The target was small, acid-soluble spore protein N from Bacillaceae, and the sequence used may represent just one domain of it. The binding site lay mostly on helices, where hydrophobic side chains sat among polar and charged ones.

Target sequence: MPYNKNKQQAFQAAQQAYVQLEEAFQQLDEESPDYGHQSKEAHEELNEAEQIIQKAYIVASEHQKRQLDSYSQELAQRKSDLI

The binder was a nanobody (VHH), starting from this sequence: QWQLVESGGGLVQAGGSLRLSCTASGFTPSTKNMGWYRQTAGNEREWVAFILSNGETGYADSVKGRFTISRDNAKNTVYLQMNSLKPEDTAVYYCAASIIDFGIGTFTVYEYWGQGTPVTVSS

The two are predicted to dock like this:
């Protein structure tokens, strides 16, 4: 693990933001009476994940940036899913 | 189009201070996340400090308490105030802006770097 505490904390935040995003999308149910709220929550999680990933890039090593690229690609795909 | 120009580097004795400046043209630094980085020969550039578009700042452990990043929006300039300098702080210092453009189905990373300003701290 990298020794730099700020790099590790930023990278862990990006991992957690990705997990929260996946949970919000797994809970979406177009047939639920709560769908409007669920969709708004998923948009908010996308916006949060974007900010967290952008911050992590500032401090990331080149190796860590490859993992952040993977999160960034998945986030872009989830944007497409929300239409 | 986007340019970052560092200035303020030089030779200073240990314990001294310097203020580095990074002046931007072609974009407004207050809308971007900005960082200072440094590099010694044979090593990867090392992150030093950031200032986010929302004003949040952060510092590498090796400089925390000694360096302060700030921004003057009227001058399109980001500063790094470096106090209590040590010989280990000797490096070329770079400012940079980075943006990830999150699109629908894809993303793009933009990074803009200055040319660097050398700092030498003598013992």
């Amino acid at each position: 693990m990298p020794y730099n505490k700020n790099k590790q904390q930023a990278f862990q935040a990006a991992q957690q933001a990705y997990v929260q995003l996946e949970e919000a999308f797994q809970q979406l149910d177009e047939e639920s009476p709560d769908y409007g709220h669920q969709s708004k929550e998923a948009h908010e999680e996308l916006n949060e994940a974007e900010q967290i990933i952008q911050k992590a890039y500032i401090v990331a090593s080149e190796h860590q940036k490859r993992q952040l690229d993977s999160y960034s690609q998945e986030l872009a795909q989830r944007k497409s899913d929300l239409i | 189009q986007w340019q970052l120009v560092e200035s303020g580097g030089g030779l200073v004795q240990a314990g001294g201070s310097l203020r580095l400046s990074c002046t931007a043209s072609g974009f407004t630094p207050s809308t971007k996340n900005m960082g200072w980085y440094r590099q010694t020969a044979g090593n990867e550039r090392e992150w030093v400090a950031f200032i986010l578009s929302n004003g949040e700042t952060g510092y590498a452990d090796s400089v925390k308490g000694r360096f302060t990043i700030s921004r003057d929006n009227a001058k399109n300039t980001v500063y790094l105030q470096m106090n209590s300098l040590k010989p280990e702080d000797t490096a070329v210092y770079y400012c940079a802006a980075s943006i990830i453009d999150f699109g629908i189905g894809t993303f793009t990373v933009y990074e803009y770097w200055g040319q660097g300003t050398p700092v030498t701290v003598s013992s």

All structures and outcomes were computed, not measured, so every effect on binding is a prediction. Residues are numbered sequentially along each chain, without an antibody numbering scheme.

At the start, the binder's CDR3 loop reached target residues from E50 to S80. Binder N33 in CDR1, F50 in CDR2 and framework residues Y37 and W47 gathered around target I58 and V59, while binder L52 and E56 met target K55. Each variant was made from the running best and compared with it, and its substitutions were carried forward only where stated.

The first variant combined S98I and F107A in CDR3. Binder S98 had only grazed target I58, whereas F107 had rested against target D69, S72 and Q73. The pair was predicted to strengthen binding and became the running best. I98 now lay against target Y57, A107 touched target S72 and made a backbone hydrogen bond to Q73, and binder F102 gained contact with target Q54. New hydrophobic packing, relief of crowding at 107, or both may have helped.

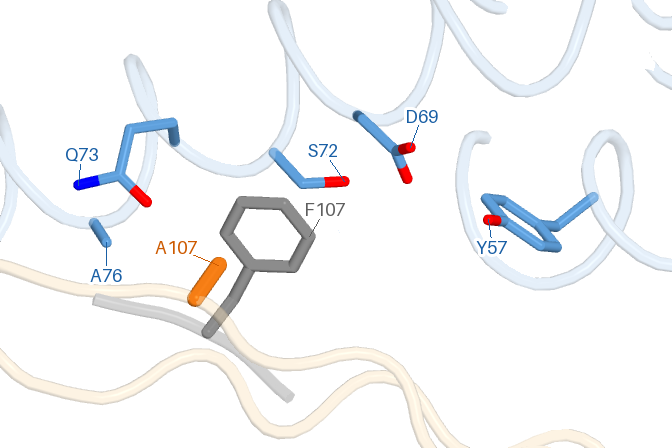
F107A is shown with target Y57, D69, S72, Q73 and A76, with the old side chain in gray, the new one in orange and target residues in blue. Only one of the repeated predictions is pictured each time, with dashes for its possible hydrogen bonds; only those that persist from model to model count as bonds in the text.

P29F replaced a CDR1 proline that had no lasting contact with the target. Predicted binding was essentially unchanged, and the running best stood. The phenylalanine also stayed out of the interface, and binder N33 lost contact with target I58 at no evident cost.

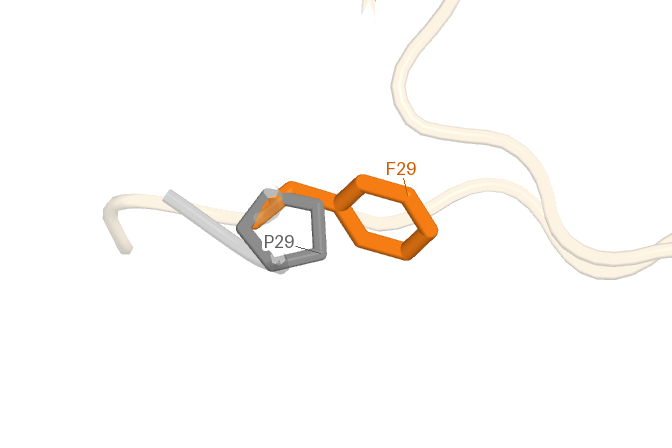
P29F is shown with no target residue near enough to draw.

E111M removed the CDR3 glutamate that formed a salt bridge with target K65. This variant was predicted to bind far worse. Methionine only brushed the lysine, and binder I98 came away from target Y57. Methionine has comparable reach but no charge, so the lost ion pair was the likely cause.

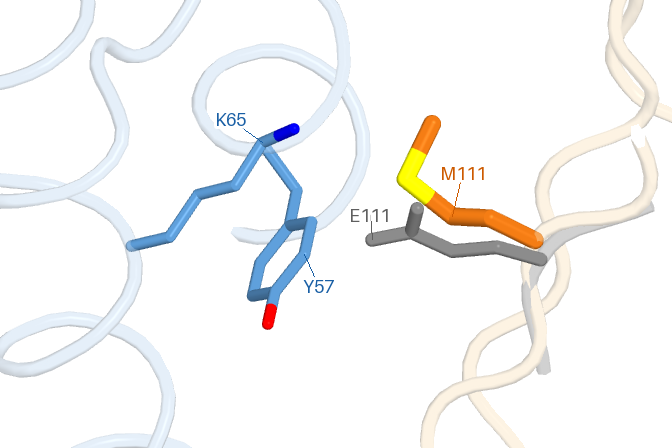
E111M is shown beside target Y57 and K65.

F102N, G105L and A107W changed CDR3 together. Binder F102 had nestled among target E50, I53, Q54, S72 and L75, with a backbone hydrogen bond to K79. G105 had hydrogen-bonded to target Q73 and A76, and A107 had met target S72 and Q73. The variant underperformed severely in silico. It could not be placed reliably on the target, leaving its contacts unknown. Losing an aromatic anchor and enlarging two small residues were both plausible causes.

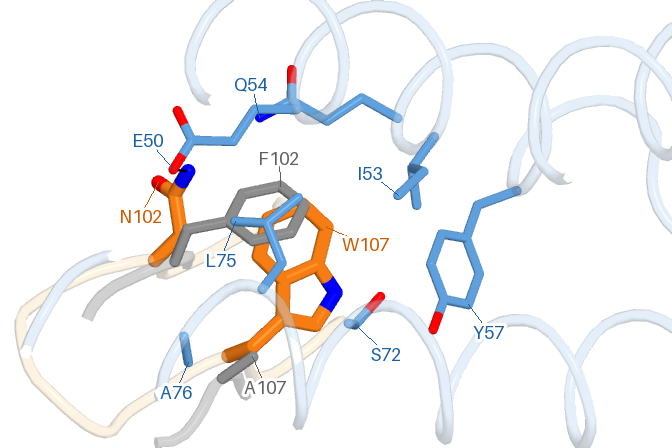
A107W and F102N are shown with target E50, I53, Q54, Y57, S72, L75 and A76.

Next came I104Q and A107V in CDR3, where I104 had leaned on target S80 and I83, and A107 on target S72. The combination was computed to be unfavorable. Q104 kept the same partners, but V107 lacked alanine's backbone hydrogen bond to target Q73. Binder I98 and I100 also lost target Y57 and I53, respectively. The branched valine may have displaced the loop, although the glutamine could have contributed.

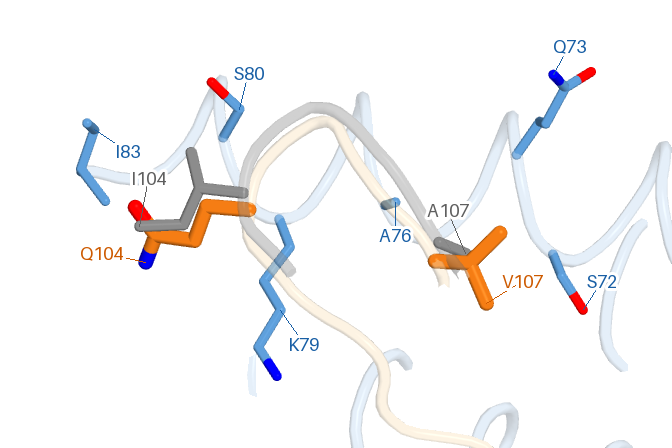
I104Q and A107V are shown with target S72, Q73, A76, K79, S80 and I83.

E111D shortened the binder side chain that paired with target K65 while preserving its charge. It was predicted to weaken binding. Aspartate found no stable partner, binder I98 left target Y57, and binder G105 lost its hydrogen bond to target Q73. The salt bridge apparently needed glutamate's extra methylene as well as its negative charge.

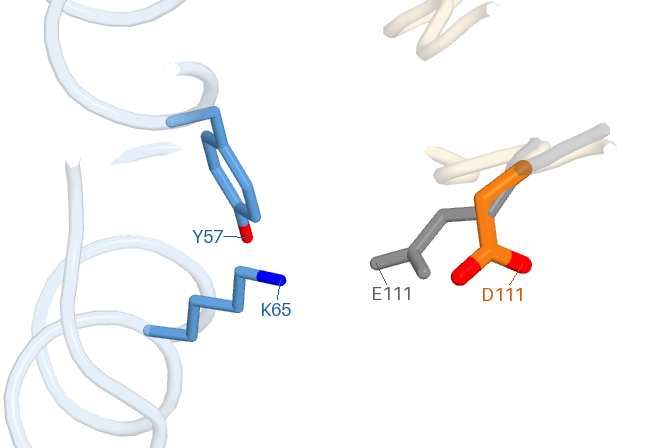
E111D is shown beside target Y57 and K65.

K32F exchanged a CDR1 lysine, which had no persistent target contact, for an aromatic residue. The variant outperformed the running best in silico and took its place. F32 had no persistent contact either, and binder I100 lost its packing against target I53, so the contacts did not explain the gain.

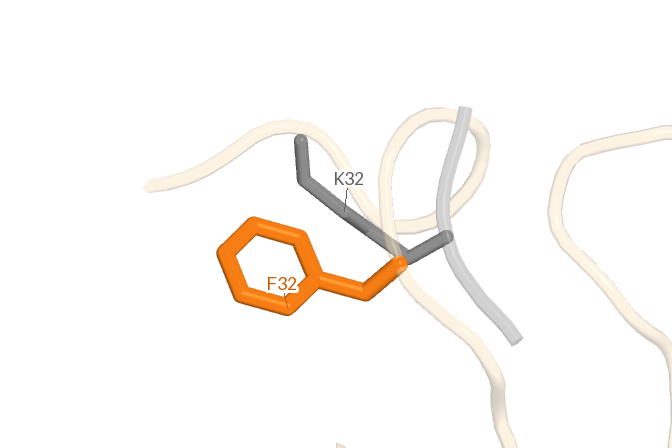
K32F is shown with no target residue within drawing distance.

A107M lengthened the binder alanine that touched target S72 and hydrogen-bonded through its backbone to Q73. The result was far inferior by the score. Methionine spread across target D69, S72 and Q73, much as the original phenylalanine had, but the hydrogen bond disappeared, as did the contact of binder I98 with target Y57. A larger side chain can touch more of a helix while holding the backbone away from it, which may have happened here.

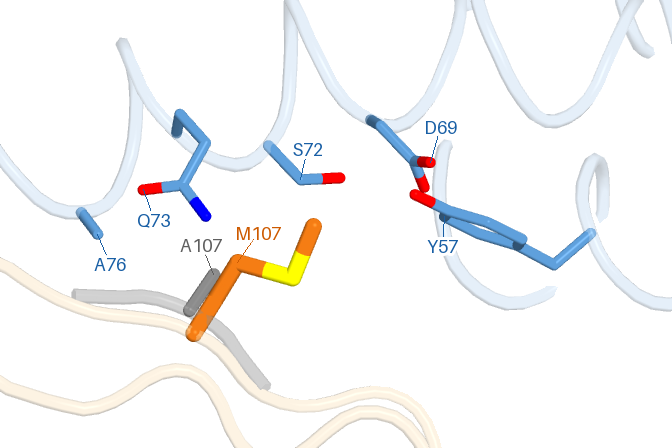
A107M is shown with target Y57, D69, S72, Q73 and A76.

Another CDR3 variant carried G105Y, A107V and E111T. The glycine had hydrogen-bonded to target Q73 and A76, the alanine had met S72 and Q73, and the glutamate had paired with K65. Binding was predicted to be much weaker. Y105 merely skimmed target A76 and S80, V107 kept only target S72, and T111 had no regular partner. Binder I98, I100 and F102 also lost interactions, though framework E44 reached target E62. The combined loss of backbone bonds and the salt bridge probably unsettled the loop.

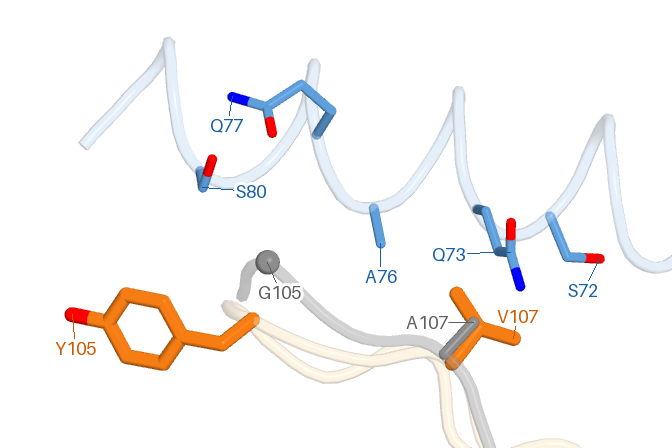
G105Y and A107V are shown with target S72, Q73, A76, Q77 and S80.

Y59T in CDR2 was paired with G103W in CDR3. Binder Y59 had made no consistent contact, and G103 had lightly brushed target A76 and K79. The pair was computed to be strongly unfavorable. T59 gained a backbone hydrogen bond to target N6, W103 remained at the fringe, and binder F102 lost target I53. Glycine may have allowed a turn that seated its neighbor F102, but neither substitution was tested alone.

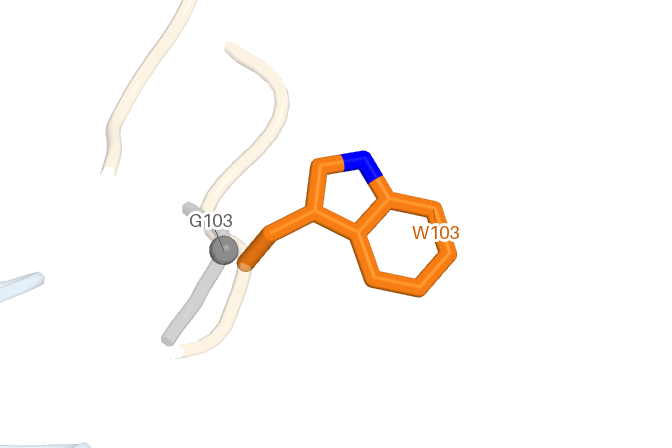
G103W is shown with no target residue close enough to include.

L52D, F102R and V109M replaced hydrophobic residues in CDR2 and CDR3. L52 had lain along target K55, F102 in the patch around target I53 and L75, and V109 against target Y57. This variant was predicted to bind far worse. No dependable bound arrangement emerged from which to read contacts. Putting charges where nonpolar side chains had packed was a likely problem, since burying a charge means stripping away its water.

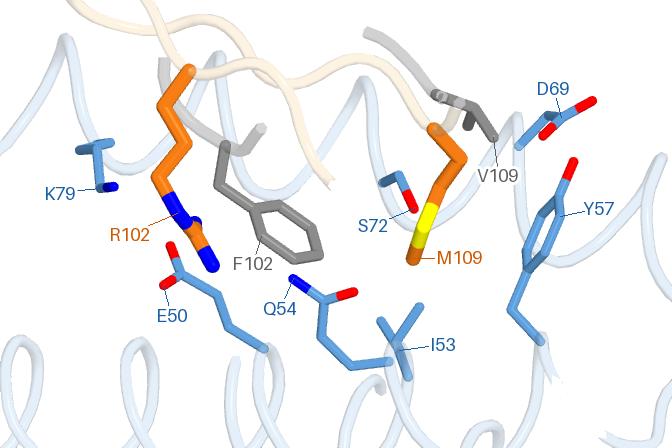
F102R and V109M are overlaid on the earlier design's pose, with target E50, I53, Q54, Y57, D69, S72 and K79.

F50W, F102H and G103D came together next. Binder F50 had covered target I58 and V59, F102 had occupied the target's I53 and L75 patch, and G103 had grazed target A76 and K79. The variant underperformed by a wide margin in silico. W50 added contact with target K55, and D103 stayed peripheral. H102 hydrogen-bonded to target S72 but gave up I53 and Q54, while binder I98 and I104 lost target Y57 and I83. The smaller, more polar ring may have filled the patch poorly, though its share of the loss was unresolved.

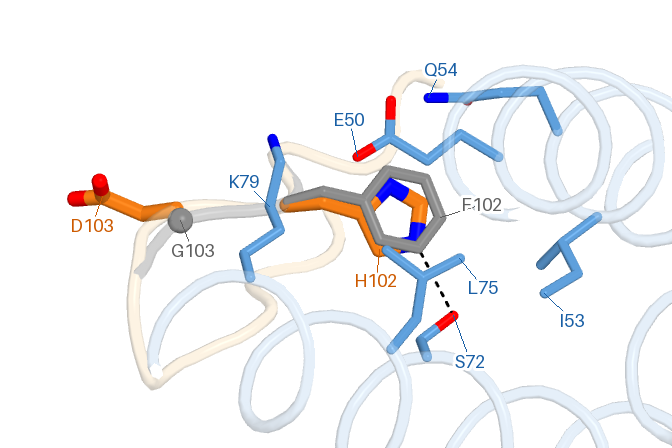
F102H and G103D are shown with target E50, I53, Q54, S72, L75 and K79.

I104S put a small polar residue in place of the CDR3 isoleucine that touched target S80 and I83. It was computed to be roughly neutral and was not kept. Serine retained target S80 and let go of I83, suggesting that hydrophobic packing at this edge contributed little.

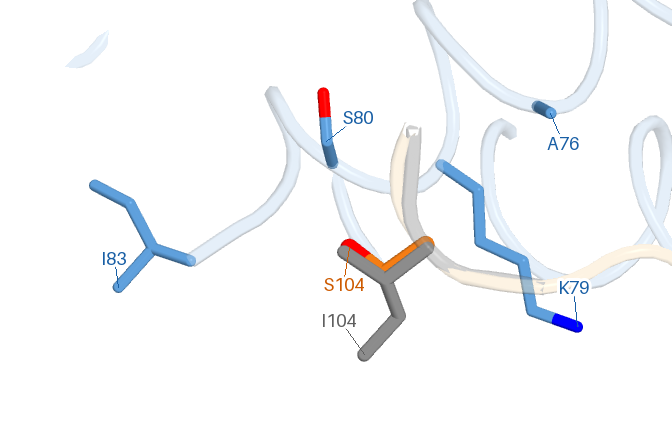
I104S is shown with target A76, K79, S80 and I83.

E56D shortened the CDR2 glutamate that formed a salt bridge with target K55, while F102G removed the ring lying against target I53, L75 and their neighbors. Together they were predicted to weaken binding greatly. The modeled complex was too uncertain to assign contacts. Emptying the patch and loosening CDR3 offered one explanation, and the shorter acid may have added to the damage.

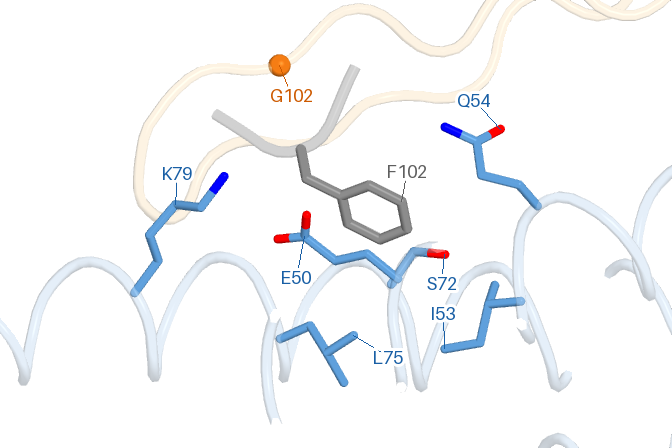
F102G is overlaid on the earlier design's pose, with target E50, I53, Q54, S72, L75 and K79.

Y59D, F102H and E111D were then combined. Binder Y59 had lacked a stable partner, F102 had filled its usual patch, and E111 had paired with target K65. The variant was far inferior by the score. D59 made a backbone hydrogen bond to target N6, and binder I100 regained target I53. However, H102 again traded target I53 and Q54 for a hydrogen bond to S72, and D111 lost the salt bridge. E111D had been unfavorable alone, and the histidine plausibly deepened the loss.

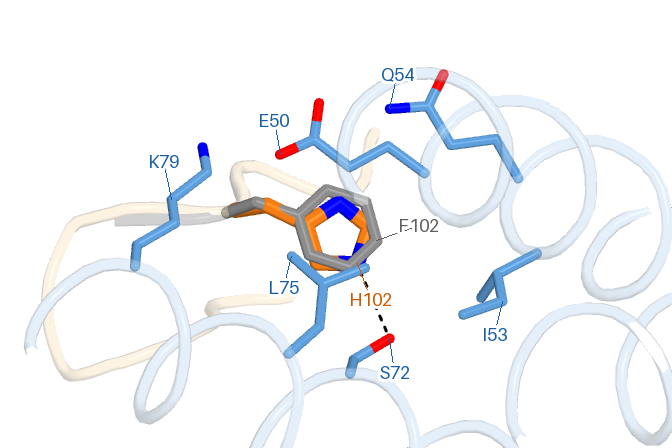
F102H is shown with target E50, I53, Q54, S72, L75 and K79.

A107Q placed a long polar side chain where the binder's alanine had met target S72 and Q73. It was computed to be highly unfavorable. Glutamine touched both residues but lost the backbone hydrogen bond to target Q73. Since nonpolar methionine had fared similarly, size seemed to matter more than polarity.

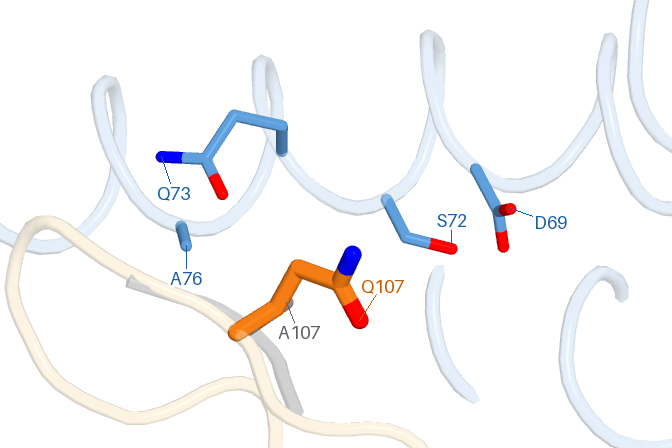
A107Q is shown with target D69, S72, Q73 and A76.

P29F in CDR1 returned alongside T106V and V109I in CDR3. P29 had been outside the interface, T106 had skimmed target Q73 and A76, and V109 had rested on target Y57. This variant was predicted to bind better and became the running best. F29 and V106 engaged the target no more than their predecessors, but I109 reached target D69 as well as Y57. Binder I100 recovered target I53, and binder E111 added a hydrogen bond to target Y57. Isoleucine's extra carbon may have improved the fit, although no variant isolated it.

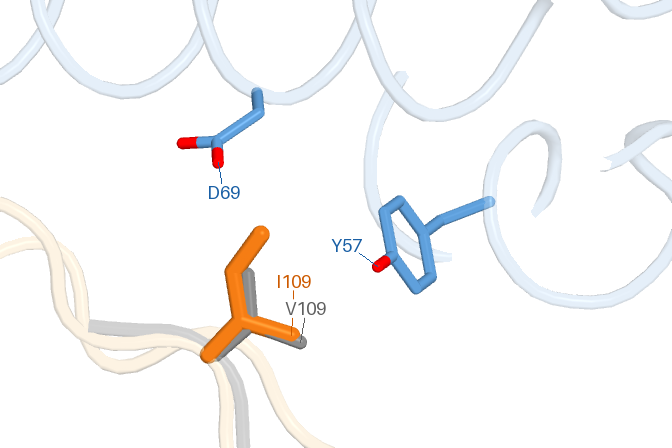
V109I is shown beside target Y57 and D69.

F50L in CDR2 was combined with G105S and A107T in CDR3. Binder F50 had contacted target Y3, I58 and V59, G105 had bonded backbone to backbone with target A76, and A107 had met target S72 and Q73. The variant was predicted to bind much worse. L50 held only target I58. S105 and T107 kept their backbone bonds and added hydrogen bonds to target S80 and S72, respectively, though T107 no longer packed against Q73. Such bonds compete with water and may not have repaid the lost packing.

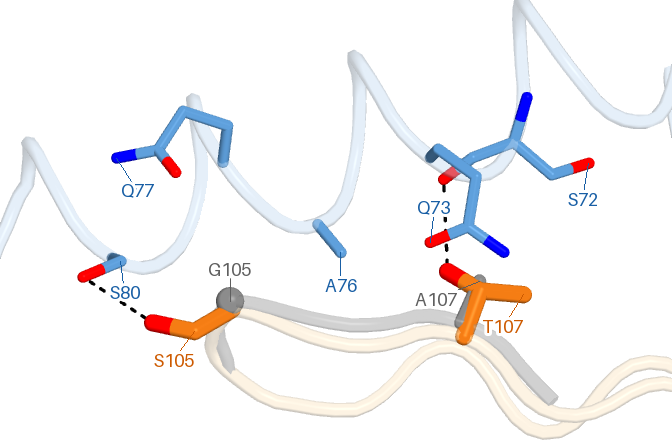
A107T and G105S are shown with target S72, Q73, A76, Q77 and S80.

The best design overall carried P29F, K32F, S98I, T106V, F107A and V109I. It was predicted to bind far better than the start, and its interface was modeled with confidence.

Final sequence: QWQLVESGGGLVQAGGSLRLSCTASGFTFSTFNMGWYRQTAGNEREWVAFILSNGETGYADSVKGRFTISRDNAKNTVYLQMNSLKPEDTAVYYCAAIIIDFGIGVATIYEYWGQGTPVTVSS

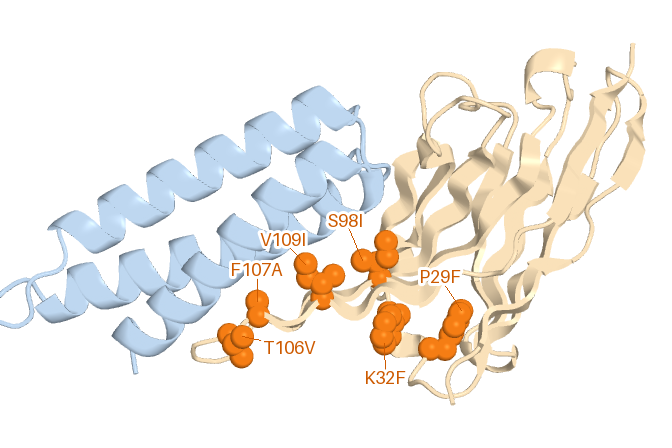
The whole final complex is shown with the target in pale blue, the binder in pale orange and the side chains that differ from the start as orange spheres.

Taken together, the predictions favored a hydrophobic CDR3 lying close against the target's helices. Binder F102 covered the patch around target I53 and L75, and every variant replacing it fared much worse, though always with other substitutions present. Isoleucines at binder 98, 100 and 109 surrounded target Y57, and binder 111 appeared to need both the charge and the length of glutamate to reach target K65. Alanine was preferred at binder 107, and the glycines at 103 and 105 seemed worth keeping, on evidence from combined substitutions only.

Outside CDR3, the favored design kept aromatic residues at binder 37, 47 and 50 around target I58 and V59, with binder L52 and E56 against target K55. Phenylalanine at binder 32 helped for no visible reason, while binder 29 and 104 tolerated the single substitutions tried. The predictions argued against long side chains at 107, polar or tiny replacements at 102, a shortened or neutral residue at 111, and trading established packing for extra hydrogen bonds.